The target is the tRNA (N6-threonylcarbamoyladenosine(37)-N6)-methyltransferase TrmO from a Candidatus Bathyarchaeota archaeon.

Target sequence: MVLLNPVLVQPIGIVRNSLGRRSFNEWEETESEIVVSEEYKEALFRLDEFSHVEVLFYLHEMDKDFRNKIHPTGNPVYPLMGAFATRTPNRPSRIALTTCRLLNIESTVLRVKGLDAYDGSPVIDIKPYTGKAIENIRIPDWLKNLKNKR

Starting minibinder sequence: DEVLRRLVAILEENAGSPEVRRLLEQARAADAGDEEAEAALIRDLLAFSARYHDSVVLYELIIDVGEAHGELRARR

Predicted starting complex, target first:
Amino acid sequence: MVLLNPVLVQPIGIVRNSLGRRSFNEWEETESEIVVSEEYKEALFRLDEFSHVEVLFYLHEMDKDFRNKIHPTGNPVYPLMGAFATRTPNRPSRIALTTCRLLNIESTVLRVKGLDAYDGSPVIDIKPYTGKAIENIRIPDWLKNLKNKR
Amino acid sequence: DEVLRRLVAILEENAGSPEVRRLLEQARAADAGDEEAEAALIRDLLAFSARYHDSVVLYELIIDVGEAHGELRARR
């Protein structure tokens, strides 16, 4: 048995928006603010040269017990998959990733569109989206079918 | 019908969206015995959950919808 020591991660900011539990939210069209800690203000220099950013955030409201294997969407029509073979938010370290449109930066506040995060979510990190294509990808059929239905 | 009544309650809590309101109308009709509405509902629940399958903010709704879809499909 391998025992892993926990690693401390310092949030760099916090999400502010109108998104919350128990209501359908059109998050893809919702604007959010990411309020970055003042100590990192200079780290935002020229980030606005990118149209999109990747936001890593902590799922602070996830209260379900972790399950190693799940059916995607909880639906047995999809095969049983290991949790890491899905993008489920119910995962051990509760880290989520959304690629967002960056609308502007004013001081330490980023305005973004399409951040799939509840109000108050701690932001772990921000990276520019660089758009590099990945070739020769392979994904399981159930996921191909989901993407084609979009 | 217990599955359909549960689904109606879930959709009512989330009826701020036109897409959810459309599903709610179908679920209500199916609960009232409309077989054509139930068939459409089963199809549309699957499409809805597929569209948002990895969403954080919709996660609880998607799990509830996916469970209801599976139950409705299984009894046919």

All structures and binding outcomes described here are computational predictions, and none has been measured.

## Trial 1

L58N+I63Q replaces two hydrophobic binder residues with amides. Loop residue L58 rests against target F24 and W27, and I63, in helix 4, against target T73. The pair is predicted to be advantageous and becomes the parent sequence on which the following swaps are made. Binder N58 and Q63 hydrogen-bond to the backbones of target N25 and G74, respectively. The amides probably help by adding polar anchors while still touching target F24 and T73, although their contributions cannot be separated.

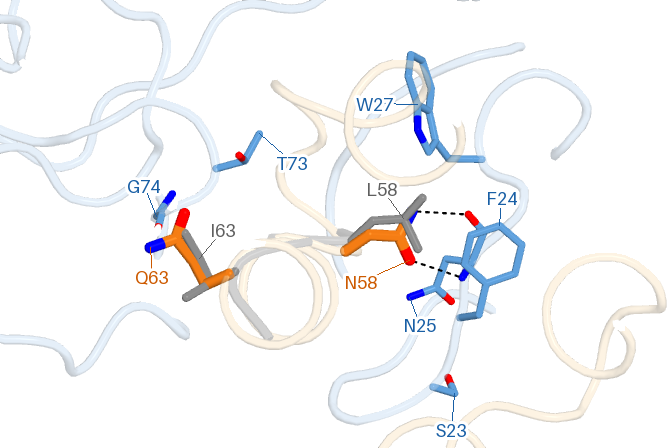
L58N+I63Q, with old side chains in gray, new ones in orange and target residues, including F24, N25, T73 and G74, in blue. Throughout, dashed lines are the polar contacts of just the one model drawn; the description keeps to bonds found in a majority of the models.

## Trial 2

S17A+Y59R alters a loop serine that touches target F24 and a helix 4 tyrosine lying against target M62 and P89. The variant is expected to be a much weaker binder. Both new residues keep those partners, and the arginine hydrogen-bonds to the target E61 backbone, but binder Q63 no longer packs against target T73. A charged group may be a poor substitute for a ring on this nonpolar patch.

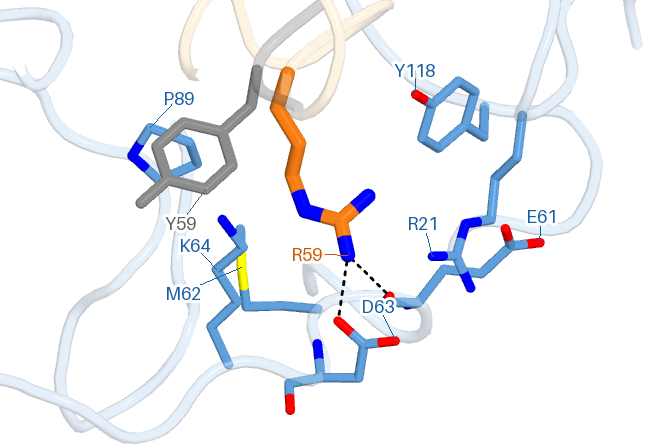
Y59R beside target E61, M62 and P89.

## Trial 3

In N58Y+L61K, both original residues contact target F24, and the asparagine also bonds to the target N25 backbone. The combination is predicted to be severely damaging. The tyrosine reaches target W27 but lacks that hydrogen bond, and binder D54 loses its salt bridge to target R87. These losses, or the lysine's charge beside target F24, could explain the result.

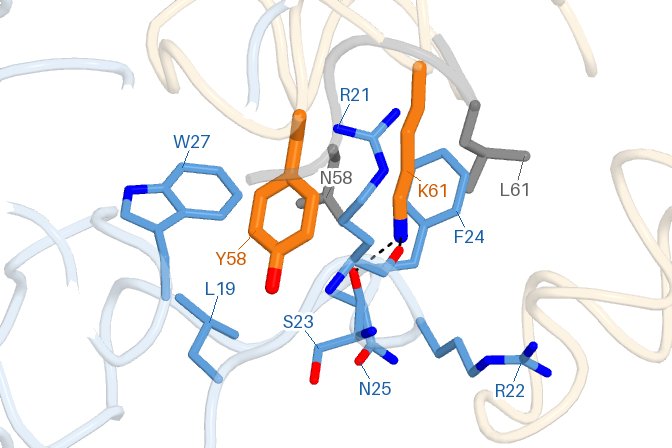
N58Y+L61K near target F24, N25 and W27.

## Trial 4

G66K+G70M+R73M changes the later turns of helix 4. Here the binder's G66 backbone bonds to target N75, its G70 grazes the same residue, and its R73 leans on target V77. Much weaker binding is expected. The lysine meets target T73 and G74 and binder M70 meets target P76, but position 73 disengages, and binder I62 and Q63 lose their packing against target T73. Long side chains in place of glycines may push the helix out of position.

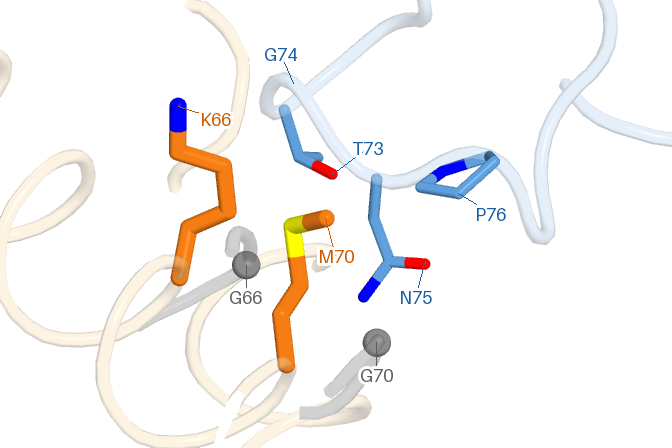
G66K+G70M along target T73, G74, N75 and P76.

## Trial 5

L46A+F48M modifies helix 3, where the leucine touches target K149 in this model of the parent sequence and the phenylalanine lies against target F24. The swaps are predicted to be damaging. The alanine makes no lasting contact, while the methionine stays on target F24. Shorter reach at one site or loss of ring-to-ring packing at the other is a plausible cause.

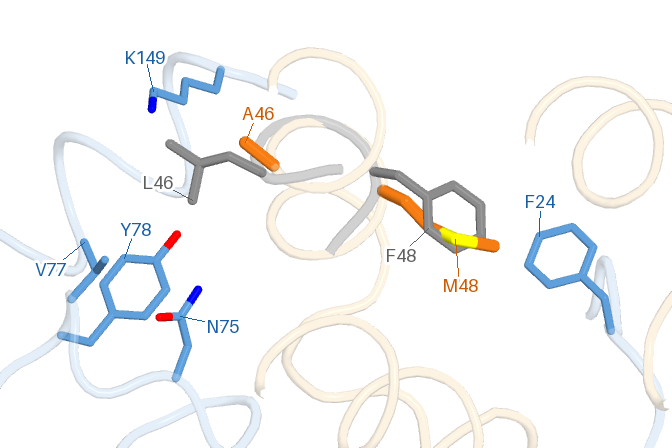
L46A+F48M with target F24, Y78 and K149.

## Trial 6

L61F+Q63K replaces a helix 4 leucine on target F24 and the glutamine that touches target T73 and bonds to the target G74 backbone. This design is expected to be a weaker binder. The phenylalanine retains the leucine's partner, but the lysine only brushes target T73 and G74. The missing hydrogen bond and packing may be responsible, though the larger ring could also contribute.

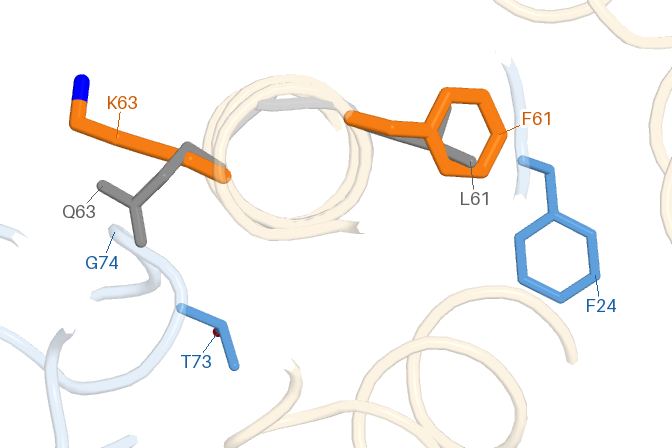
L61F+Q63K near target F24, T73 and G74.

## Trial 7

S49T+H53K+V56P spans helix 3 and the following loop. The serine grazes target T73, the histidine touches target L146, and the valine contacts target L59 and D116, bonding to the latter through its backbone. The set is predicted to be advantageous and joins the parent sequence. Binder T49 and K53 both settle against target T73, while P56 adds contacts with target F57 and P89. Broader packing and a stiffer loop may outweigh the loss of backbone bonds to target D116 and N25 and of the salt bridge to target R87.

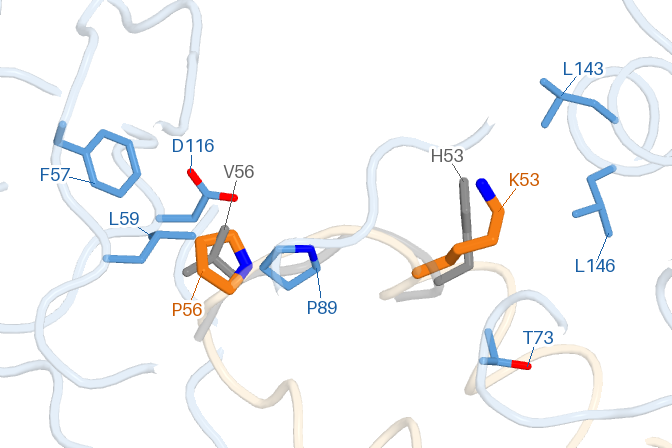
H53K+V56P among target F57, L59, T73, P89, D116 and L146.

## Trial 8

Y52L+D54Y+Q63N changes residues in helix 3, the loop and helix 4 that touch target F24, R87 and T73, respectively. The result is expected to be a far weaker binder. The new tyrosine extends to target P72 and T86, and the asparagine bonds to the target G74 backbone, yet binder T49 and K53 both leave target T73. Bulk at binder position 54 may displace its neighbours.

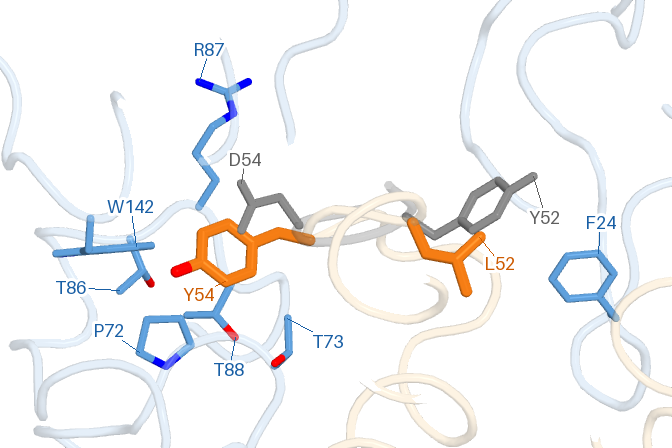
Y52L+D54Y with target F24, P72, T86 and R87.

## Trial 9

E60R+R73A concerns helix 4. The glutamate forms salt bridges with target R21 and K64 while lying near the acidic target D63, and the arginine touches target V77. The pair is predicted to be tolerated, with no clear gain, and is not retained. Neither new residue holds a stable contact, suggesting that the original interactions contribute little overall, perhaps because repulsion partly offsets the salt bridges.

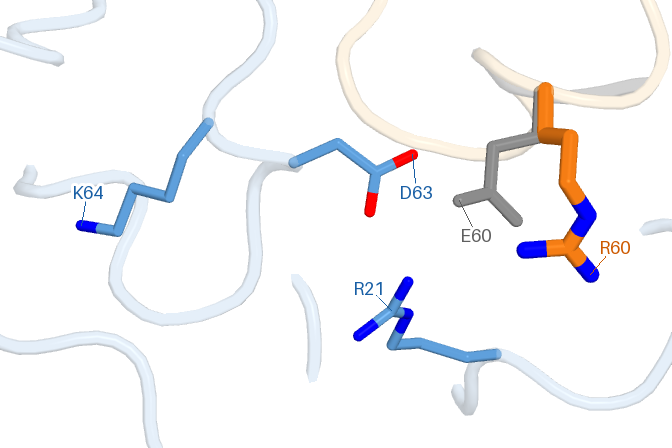
E60R near target R21, D63 and K64.

## Trial 10

E19A+A39E removes a helix 2 carboxylate close to target E26 and adds one at a helix 3 site with no persistent target contact. Predicted binding is essentially unchanged, so the parent sequence stands. The new alanine only skims target E26, which now hydrogen-bonds to binder Y52, and binder E39 stays off the interface. Any relief of repulsion seems either small or cancelled by A39E.

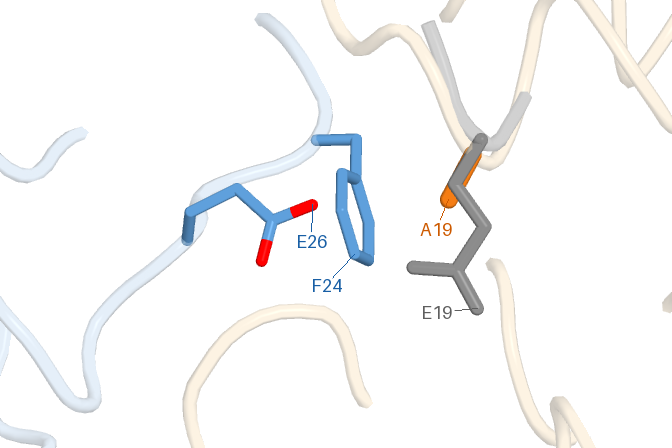
E19A beside target F24 and E26.

## Trial 11

E19A+I42M again removes the glutamate near target E26, this time also replacing a helix 3 isoleucine that lacks a stable target contact. The variant is expected to be a stronger binder and becomes the parent sequence. The bond from binder Y52 to target E26 reappears, and binder E67 now rests on target G74. Comparison with trial 10 hints at a role for I42M, but the methionine does not engage the target, so its contacts offer no explanation.

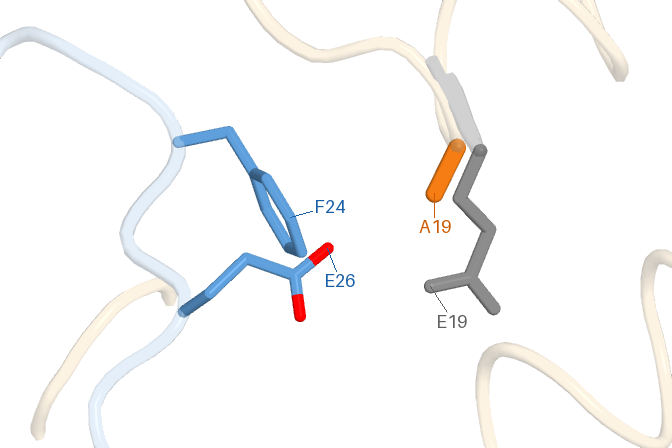
E19A with target F24 and E26.

## Trial 12

V57K+Y59F replaces the loop valine nestled among target N25, W27, D116, A117 and Y118, along with the tyrosine on target M62 and P89. The swaps are predicted to be highly damaging. The lysine bonds to the backbones of target G20 and S23 but abandons target W27, D116 and A117, and binder S55 loses its bond to target D116. Since the phenylalanine preserves the tyrosine's packing, the likelier problem is a long, charged side chain in the valine's pocket.

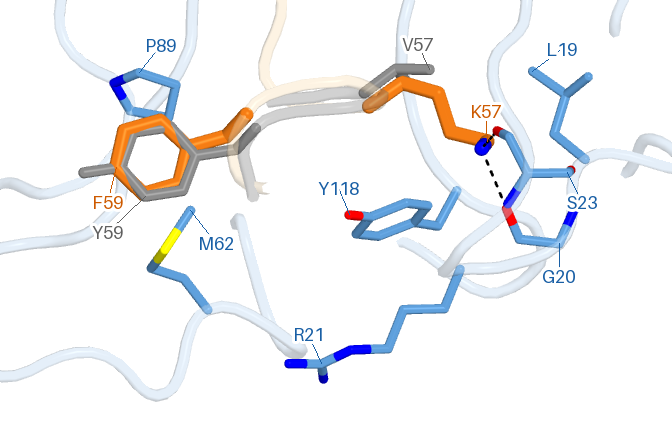
V57K+Y59F among target G20, S23, M62, P89 and Y118.

## Trial 13

Y59F+E67A removes the hydroxyl from the ring on target M62 and P89 and shortens the helix 4 glutamate on target G74. The change is predicted to be neutral and is not carried forward. The phenylalanine keeps both partners and adds target N90, while the alanine makes only glancing contact. The hydroxyl appears dispensable, which further implicates V57K in trial 12.

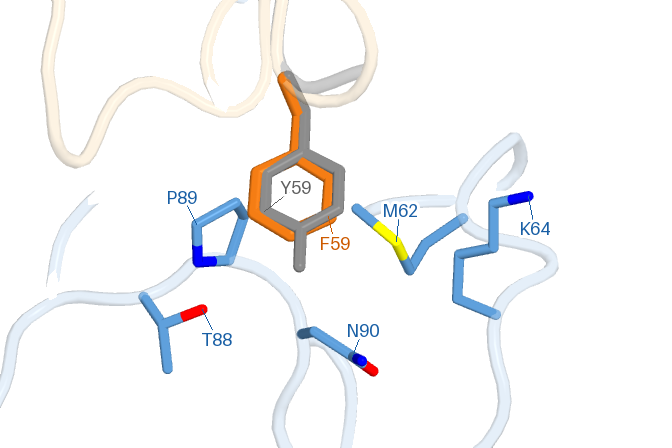
Y59F against target M62, P89 and N90.

## Trial 14

V57L+E60D enlarges the valine lying between target W27 and Y118 and shortens the glutamate paired with target R21 and K64. The design is expected to bind about as well as the parent sequence, which is kept. The leucine touches the same residues as the valine, and the aspartate maintains both salt bridges, consistent with each swap conserving the original chemistry.

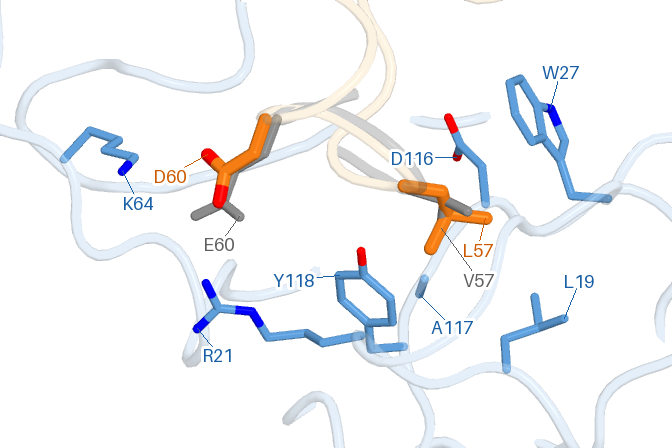
V57L+E60D with target R21, W27, K64, D116 and Y118.

## Trial 15

L46R+D54E+L61A alters residues that currently touch target Y78, R87 and F24, respectively. It is predicted to be severely damaging. The arginine sits near the like-charged target K149, and the alanine scarcely reaches target F24. Although the glutamate bonds to the target R87 backbone, binder A50 and K53 separate from target L146. Repulsion, reduced hydrophobic packing and a shifted loop could all contribute.

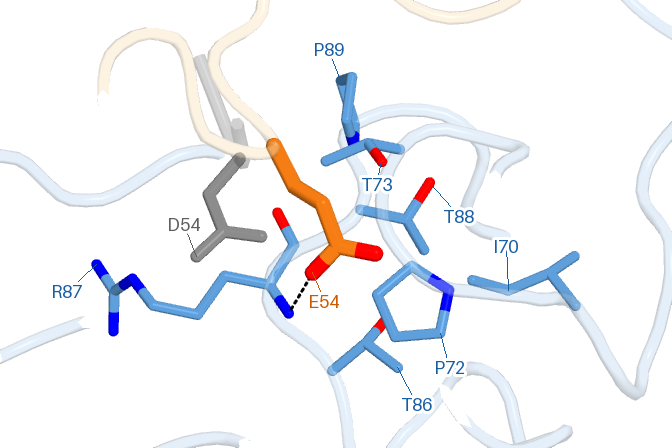
D54E near target P72, R87 and T88.

## Trial 16

L46E+P56V+V57I replaces the leucine on target Y78, the proline on target F57, L59, P89 and D116, and the adjacent valine by target W27 and Y118. A much weaker binder is expected. The glutamate pairs with target K149 and the loop regains backbone bonds to target D116, but binder position 56 loses target P89 and binder K53 leaves target T73. The added polar bonds apparently cannot make up for changes in packing or loop rigidity.

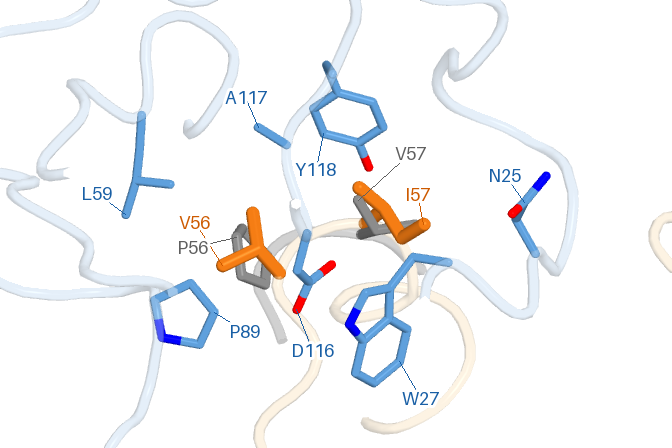
P56V+V57I among target W27, L59, P89, D116 and Y118.

## Trial 17

T49S+N58W changes the threonine on target T73 and the asparagine that touches target F24 and bonds to the target N25 backbone. The pair is predicted to be damaging. The serine keeps its contact, but the tryptophan forfeits that bond, and binder V20, F48 and Y52 all lose target F24. As in trial 3, a large ring at binder position 58 seems a poor replacement for the amide.

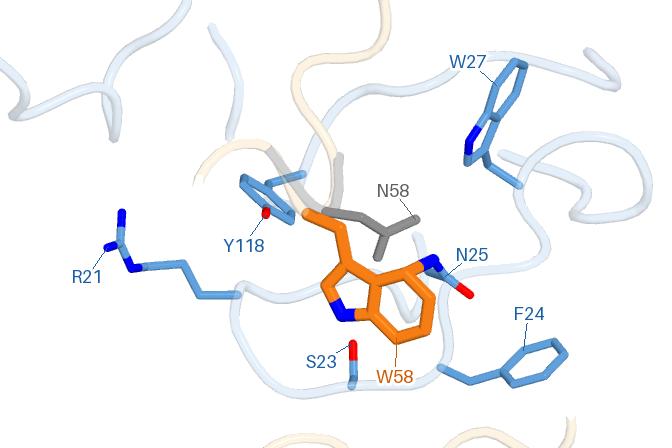
N58W beside target F24, N25 and Y118.

## Trial 18

In Y52R+S55V, the original tyrosine touches target F24 and bonds to target E26, while the loop serine bonds to target W27 and D116. The variant is expected to be a weaker binder. The arginine stays on target F24 and forms a salt bridge with target E26, whereas the valine keeps the serine's neighbours without its hydrogen bonds. Loss of the serine hydroxyl is a likely cause, though it is not tested alone.

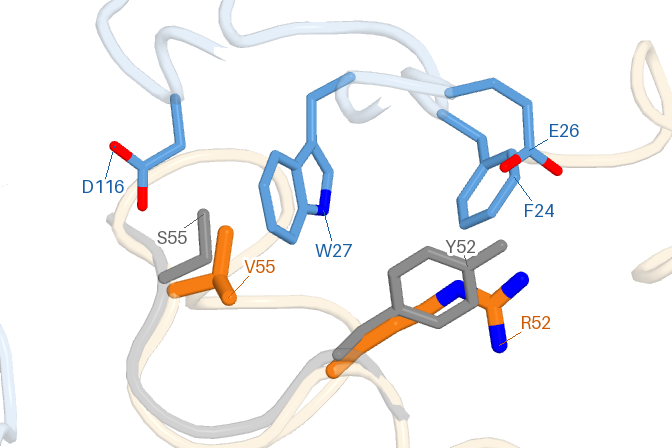
Y52R+S55V with target F24, E26, W27 and D116.

## Trial 19

Y52L+Y59M replaces two binder tyrosines, the first engaging target F24 and E26 and the second target M62 and P89. The swaps are predicted to be strongly damaging. The leucine cannot bond to target E26, the methionine retains only target P89, and binder E60 and Q63 lose target K64 and T73, respectively. One or both rings may help to seat the binder's helices.

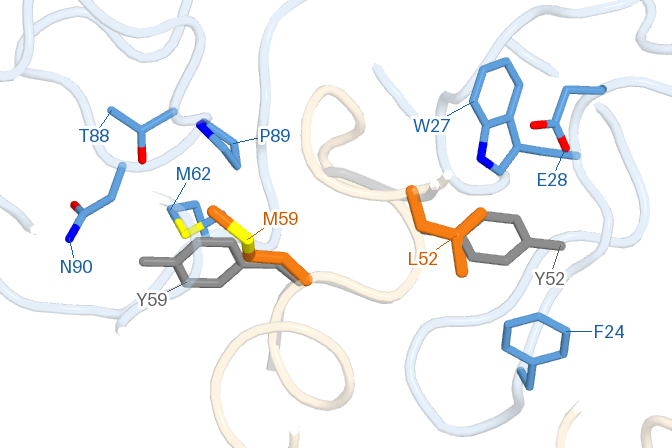
Y52L+Y59M near target F24, M62 and P89.

## Final design and target preferences

The best design is that of trial 11, which carries E19A+I42M+S49T+H53K+V56P+L58N+I63Q and is expected to be a much stronger binder than the starting sequence.

Final sequence: DEVLRRLVAILEENAGSPAVRRLLEQARAADAGDEEAEAALMRDLLAFTARYKDSPVNYELIQDVGEAHGELRARR

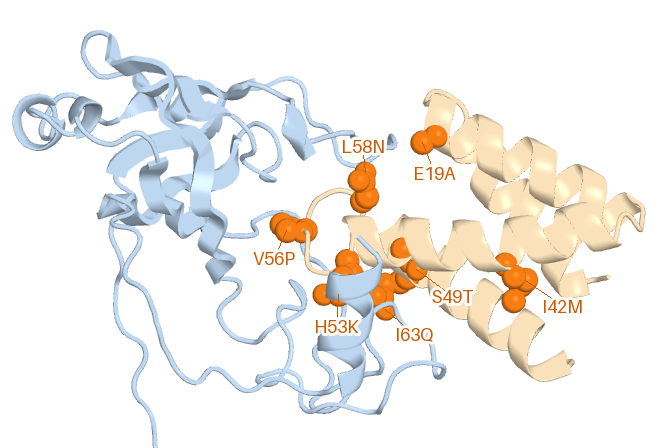
The final complex, with the target in pale blue, the binder in pale orange and side chains that differ from the start as orange spheres.

The predictions favor a compact binder loop at positions 55 to 58. Serine at 55 hydrogen-bonds to target W27 and D116, and proline at 56 fits against target F57, L59 and P89. Valine or leucine at 57 occupies the pocket by target W27 and Y118, and asparagine at 58 bonds to the target N25 backbone.

Around this loop, the favored designs enclose target F24 with binder V20, F48, Y52 and L61, keep leucine at 46, and place tyrosine or phenylalanine at 59 against target M62 and P89. Binder T49, K53, I62 and Q63 gather around target T73. Alanine at 19 and methionine at 42 are favored together, while the charged side chains at binder positions 60, 67 and 73 appear to matter less.

The predictions disfavor lysine at binder position 57, large rings at 58, and nonaromatic residues at 52 or 59. They also argue against charge at 46, valine at 55, and added bulk at 54, 66 or 70. Because every trial combines swaps, these preferences for individual positions remain inferences. Across the trials, a new salt bridge or hydrogen bond is often not enough to improve predicted binding when existing packing is lost.